Researcher: A lone tyrosine stands out at this site, on a helix rich in acidic side chains. The target is a dynein light chain from Oligohymenophorea: MENKDDRNKISVKGLDMTTDMEADAYEIALKALDRFSIEKDMAQYIKNEFDRLHEKYWHCIVGKQFGSSVTHDSKHYIYFYIGEMSFLLYRFG

The starting binder is a nanobody, numbered sequentially along its chain like the target: QVQLQESGGGLVQAGGSLRLSCAASGNPFNLLRLGWYRQAPGKEREFVAAILINGRANYADSVKGRFTISRDNAKNTVYLQMNSLKPEDTAVYYCASRNRAYWGQGTQVTVSS

Structure prediction before any mutation:
Amino acid sequence: MENKDDRNKISVKGLDMTTDMEADAYEIALKALDRFSIEKDMAQYIKNEFDRLHEKYWHCIVGKQFGSSVTHDSKHYIYFYIGEMSFLLYRFG
Amino acid sequence: QVQLQESGGGLVQAGGSLRLSCAASGNPFNLLRLGWYRQAPGKEREFVAAILINGRANYADSVKGRFTISRDNAKNTVYLQMNSLKPEDTAVYYCASRNRAYWGQGTQVTVSS
Repeated sequence: MENKDDRNKISVKGLDMTTDMEADAYEIALKALDRFSIEKDMAQYIKNEFDRLHEKYWHCIVGKQFGSSVTHDSKHYIYFYIGEMSFLLYRFG
Repeated sequence: QVQLQESGGGLVQAGGSLRLSCAASGNPFNLLRLGWYRQAPGKEREFVAAILINGRANYADSVKGRFTISRDNAKNTVYLQMNSLKPEDTAVYYCASRNRAYWGQGTQVTVSS
């Protein structure tokens, strides 16, 4: 069972997001980790949920190590870890 | 399901302090963000403060610098330390879960001149 104390392992590395939306990001990323084993499938799930909840167009990258540089809409960016998995989630376009 | 129970309200003189508590239980996804709201007689319920499971918090402008929200994740309890209280802080204070899906019963805070 992967969900043992995963909520306690959330670490934020970059942030421009309201606390309401930030809580959504954590829930949906935790669900993605529970449901999928492939990072691409996690990213697709997270992007689709955010498109549904928070107006399009969202982009999501999931992996253990990557560099990134993106343009994002104001208040629509988060880069965080759950355990060793990194999540970049932002809206632009 | 989520249960929220507030405590710590009461009568206090202006300039005084009170500490509210909210004991929370239930679905952990609803507890990722917990918040305090207040409603004065004849007014709409308004946001006061909220805190995420990682400790990041935000406040209404009217309470910044006077109120501090904190949480103890081991106890699933959220606190609102209210300092430098003013008569305009008089209200019923409600604890609410994420997305305001669940509410406590409220606790009365009365600040006298």

Modeller: That tyrosine is the target's Tyr26, and Asp20, Glu22, Asp24 and Glu27 share its helix. The structures here are computed, so every effect on binding is a prediction too. Each mutant is compared with the baseline, the best design up to that point.

Researcher: What does glutamate do in place of the binder's Asn54, in CDR2?

Modeller: The predicted effect is strongly negative. Asn54 hydrogen-bonds to the target's Glu22 and Tyr26, whereas the mutant has no reliable bound arrangement. A negative charge beside Glu22 is probably repelled.

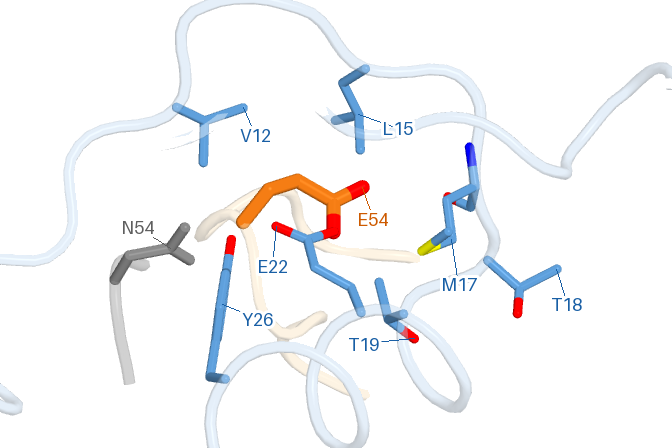
Glutamate in place of Asn54, overlaid on the baseline pose near target Glu22 and Tyr26, with the old side chain gray, the new one orange and target residues blue. In every panel, a dashed line is a polar contact in that particular model; the text follows the consensus of the predictions, so the two can differ.

Researcher: And proline in place of Asn54?

Modeller: It is predicted to be very harmful, and the binder's placement becomes uncertain. Proline cannot make those side-chain hydrogen bonds and may distort the loop. Both substitutions remove an amide that can donate a hydrogen bond to the target's Glu22.

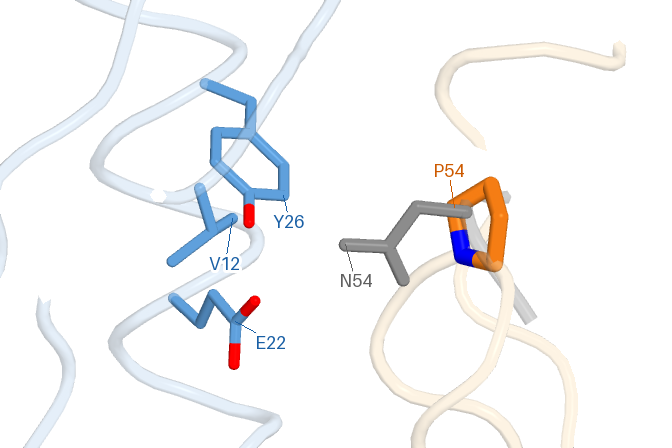
Proline in place of Asn54, overlaid on the baseline pose beside target Val12, Glu22 and Tyr26.

Researcher: In CDR3, how does serine fare in place of Asn99?

Modeller: Its predicted effect is sharply negative. Asn99 only grazes the target's Asp24, yet the mutant cannot be placed with confidence. So light a contact doesn't explain the result.

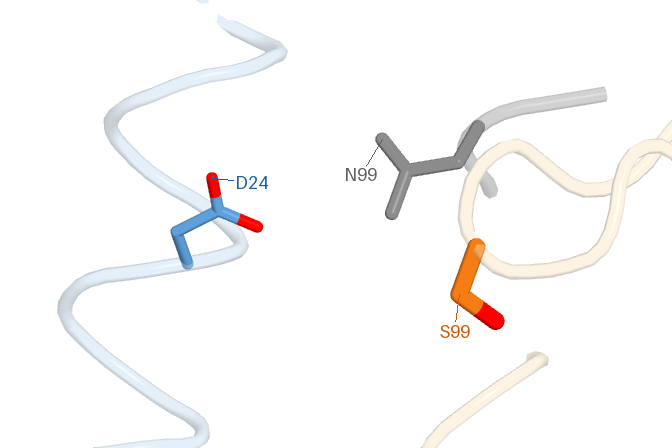
Serine in place of Asn99, overlaid on the baseline pose near target Asp24.

Researcher: What about glutamine in place of Asn58, in CDR2?

Modeller: That is predicted to be helpful. Both amides hydrogen-bond to the target's Thr19 and rest against it. The gains lie elsewhere: binder Asn73 hydrogen-bonds to target Asn8, and binder Arg100 forms a salt bridge with target Asp20. The longer side chain may let the nanobody settle a little differently. This mutant becomes the baseline.

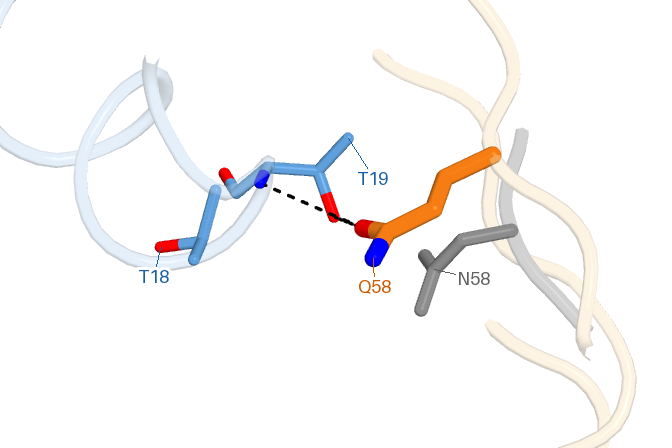
Glutamine in place of Asn58, beside target Thr18 and Thr19.

Researcher: Suppose CDR1 has leucine in place of Arg33.

Modeller: The substitution is predicted to be harmless, though no improvement, so arginine stays. Arg33 hydrogen-bonds to the target's Thr19, forms a salt bridge with Asp20 and packs against both. Leucine keeps only the packing. The binder also loses Gln58's packing on Thr19 and Arg100's salt bridge, while its Leu32 gains contact with target Tyr26. Nonpolar contact may matter more at position 33 than charge.

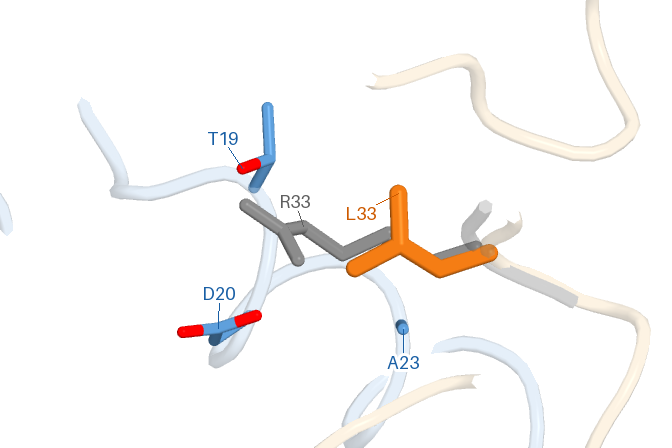
Leucine in place of Arg33, with target Thr19, Asp20 and Ala23.

Researcher: And tyrosine in place of Arg98, in CDR3?

Modeller: Here the predicted effect is strongly negative. Arg98 lies against the target's Ala23 and Glu27 and forms salt bridges with Asp24 and Glu27. With tyrosine, no dependable pose emerges, probably because a neutral ring leaves both acids without their positive partner.

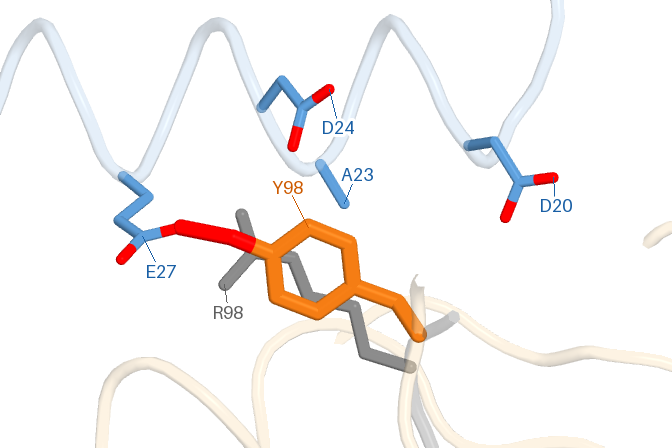
Tyrosine in place of Arg98, near target Ala23, Asp24 and Glu27.

Researcher: What happens with tyrosine in place of Arg100, in the same loop?

Modeller: It is predicted to be very harmful. Arg100's salt bridge with the target's Asp20 disappears, and tyrosine finds no consistent contact. Binder Asn73 also loses its hydrogen bond to target Asn8. Charge probably contributes, but the leucine mutant loses the same bridge without penalty, so that is an incomplete explanation.

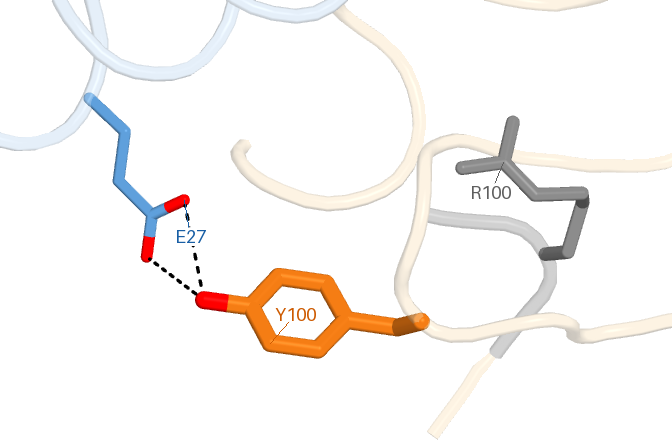
Tyrosine in place of Arg100 near target Glu27, with the old binder overlaid on the new pose.

Researcher: Back in CDR2, how about serine in place of Gln58?

Modeller: The predicted effect is negative. Serine still hydrogen-bonds to the target's Thr19 but no longer packs against it, and the binder's Asn73 and Arg100 lose the contacts that arrive with glutamine. Since glutamine outdoes both shorter residues, reach seems to count here.

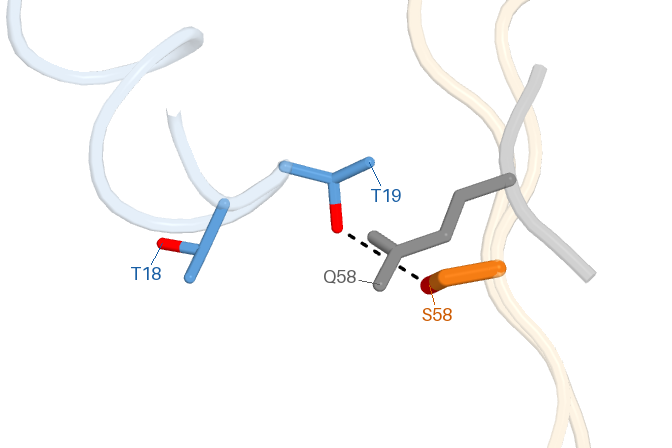
Serine in place of Gln58, beside target Thr18 and Thr19.

Researcher: What about aspartate in place of Leu52, also in CDR2?

Modeller: That is predicted to be severely harmful. Leu52 nestles against the target's Thr19, Glu22, Ala23 and Tyr26, while the mutant has no clear docking position. Aspartate would put a partly buried negative charge next to Glu22, which is likely costly.

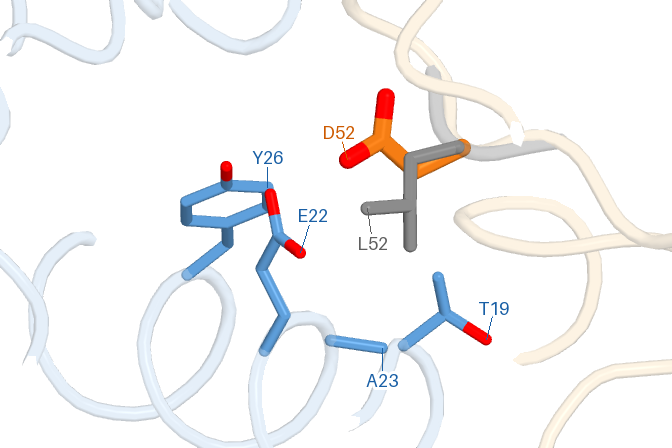
Aspartate in place of Leu52, overlaid on the baseline pose among target Thr19, Glu22, Ala23 and Tyr26.

Researcher: And phenylalanine in place of Arg98?

Modeller: A large negative effect is predicted, and the complex is left uncertain. Phenylalanine might cover the target's Ala23, but like tyrosine it cannot replace the salt bridges to Asp24 and Glu27.

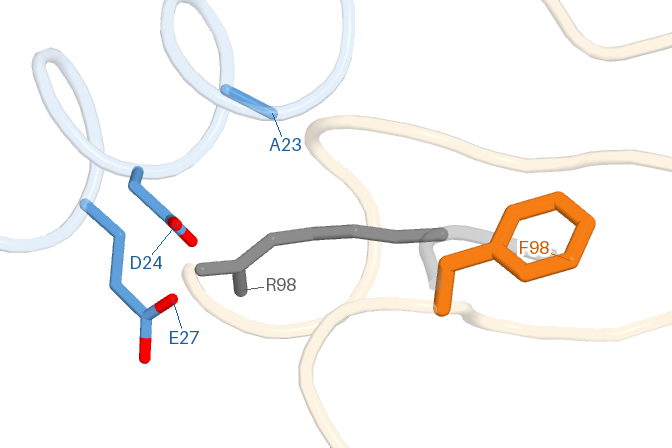
Phenylalanine in place of Arg98, near target Ala23, Asp24 and Glu27.

Researcher: How does aspartate do in place of Arg98?

Modeller: It too is predicted to be very harmful, with no trustworthy pose. Reversing the charge presumably turns attraction to the target's Asp24 and Glu27 into repulsion. Large or small, these three replacements all lack a positive charge.

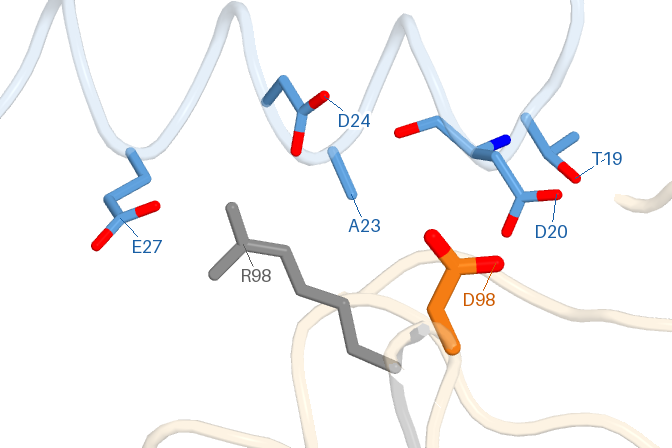
Aspartate in place of Arg98, overlaid on the baseline pose near target Asp20, Ala23, Asp24 and Glu27.

Researcher: What if phenylalanine goes in place of Leu52?

Modeller: The predicted effect is heavily negative, and the binder has no settled position. Phenylalanine is hydrophobic like leucine, but its rigid ring may not fit the space around the target's Thr19, Glu22, Ala23 and Tyr26.

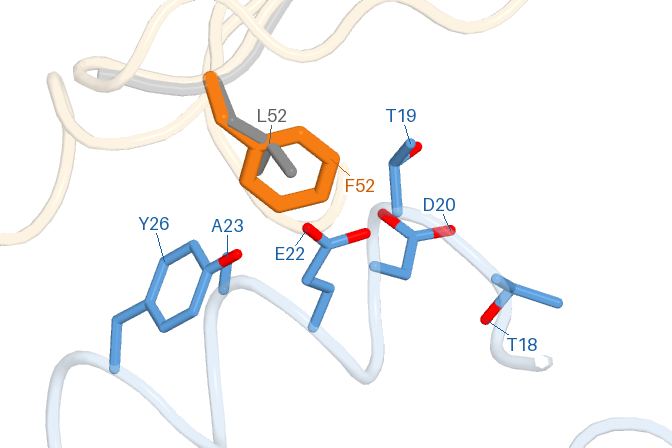
Phenylalanine in place of Leu52, overlaid on the baseline pose among target Thr19, Glu22, Ala23 and Tyr26.

Researcher: Next door, what does glutamine do in place of Ile53?

Modeller: It is predicted to be very harmful. Ile53 leans on the target's Arg7, and the mutant yields no convincing complex. Isoleucine's branched, nonpolar side chain may also support CDR2's shape, though one contact leaves the cause unclear.

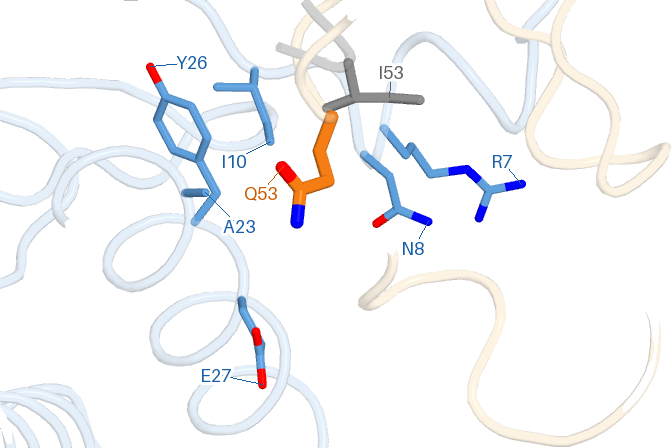
Glutamine in place of Ile53, near target Arg7, Ile10 and Tyr26.

Researcher: And asparagine in place of Arg33?

Modeller: Its predicted effect is strongly negative. Arginine's contacts with the target's Thr19 and Asp20 give way to an uncertain pose. Lost charge alone cannot account for that, since leucine is tolerated. Asparagine probably lacks the nonpolar surface that leucine and arginine's long stem both supply.

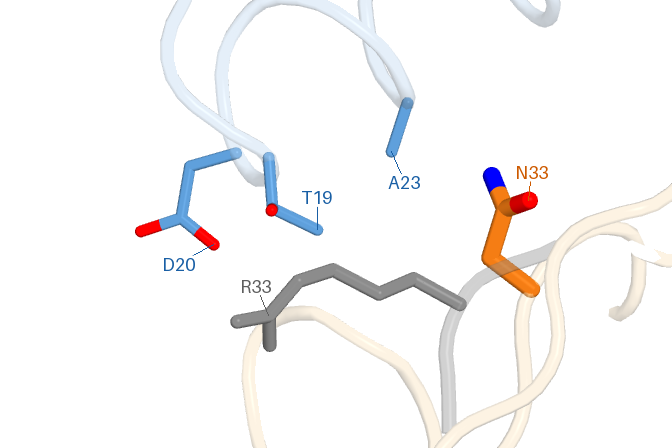
Asparagine in place of Arg33, with target Thr19, Asp20 and Ala23.

Researcher: How about lysine in place of Arg98?

Modeller: Lysine is predicted to be helpful. It keeps both salt bridges, to the target's Asp24 and Glu27, and adds packing on Asp24 to that on Ala23 and Glu27. Binder Leu32 now touches target Tyr26, and binder Arg33 touches target Ala23. A slimmer positive side chain may allow a closer fit. Lys98 joins Gln58 in the baseline.

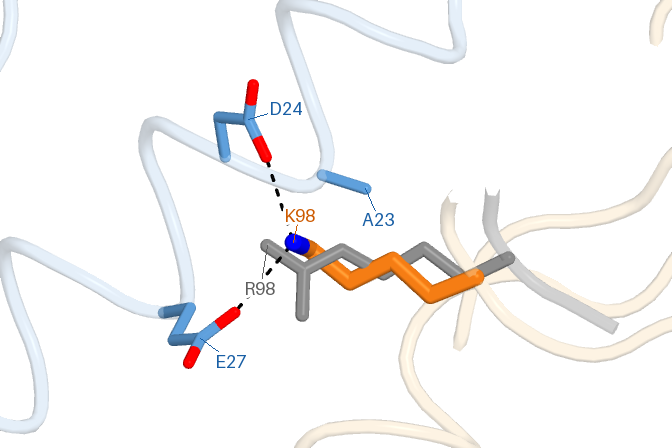
Lysine in place of Arg98, beside target Ala23, Asp24 and Glu27.

Researcher: In CDR1, what about tyrosine in place of Leu32?

Modeller: The predicted effect is markedly negative. Leu32 fits among the target's Arg7, Tyr26, Glu27 and Leu30, but the mutant lacks a credible bound pose. A larger ring with a polar tip probably crowds that spot.

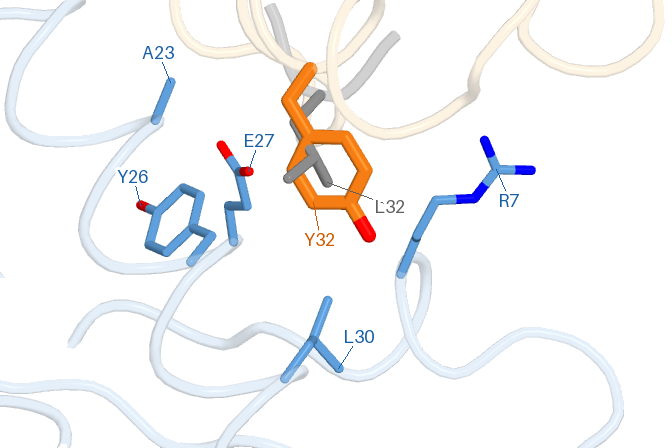
Tyrosine in place of Leu32, among target Arg7, Tyr26, Glu27 and Leu30.

Researcher: And threonine in place of Leu52?

Modeller: That is predicted to be harmless, with no real gain, so leucine stays. Threonine still packs against the target's Thr19 and Glu22, giving up Ala23 but hydrogen-bonding to Glu22. Binder Ile53 and Asn54 gain packing on target Tyr26, and binder Arg56 hydrogen-bonds to the backbone of target Thr18. In exchange, binder Pro28 and Leu32 leave target Arg7, and Asn54 loses its hydrogen bond to Tyr26. These shifts seem to cancel. Unlike aspartate or phenylalanine, threonine is both compact and uncharged.

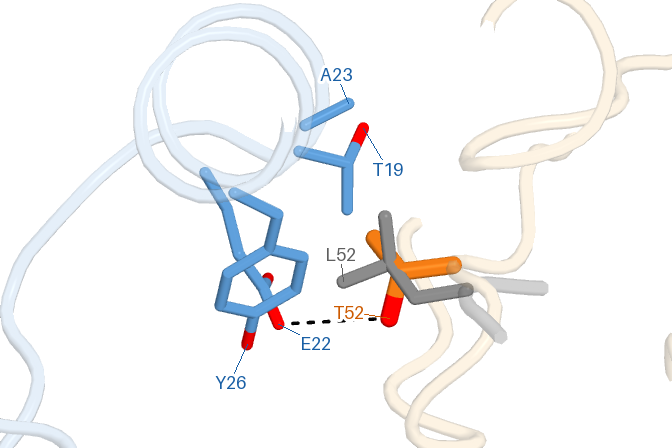
Threonine in place of Leu52, among target Thr19, Glu22, Ala23 and Tyr26.

Researcher: Which design comes out best overall?

Modeller: The one with glutamine in place of Asn58 and lysine in place of Arg98. It is predicted to be far better than the start, although its modelled interface is only moderately certain. Its sequence is: QVQLQESGGGLVQAGGSLRLSCAASGNPFNLLRLGWYRQAPGKEREFVAAILINGRAQYADSVKGRFTISRDNAKNTVYLQMNSLKPEDTAVYYCASKNRAYWGQGTQVTVSS

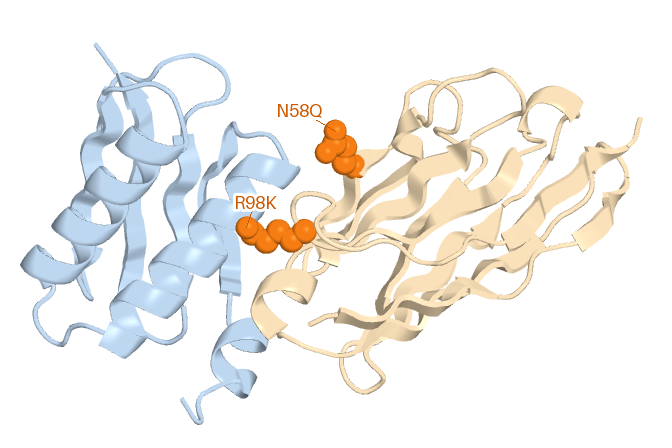
The whole final complex, with the target pale blue, the binder pale orange and the side chains that differ from the start as orange spheres.

Researcher: So what does this target want from a binder?

Modeller: The predictions favor positive charges facing its acidic helix. On the binder, that means lysine at 98, ahead of arginine, for target Asp24 and Glu27, and Arg100 for target Asp20. Binder Arg56 pairs with target Glu22, though no mutant tests it.

They also favor closely fitting side chains between those charges: leucine at binder position 32, arginine or leucine at 33, leucine or threonine at 52, and isoleucine at 53. Binder Phe29, also untested, covers target Glu27, Leu30 and Lys31. Amides suit the binder's hydrogen-bonding positions, with Asn54 at target Tyr26, Gln58 at target Thr19 and Asn99 at target Asp24.

In the binder, the predictions argue against acids at 52, 54 or 98, aromatic rings at 32, 52, 98 or 100, proline at 54, asparagine at 33, glutamine at 53, and serine at 58 or 99.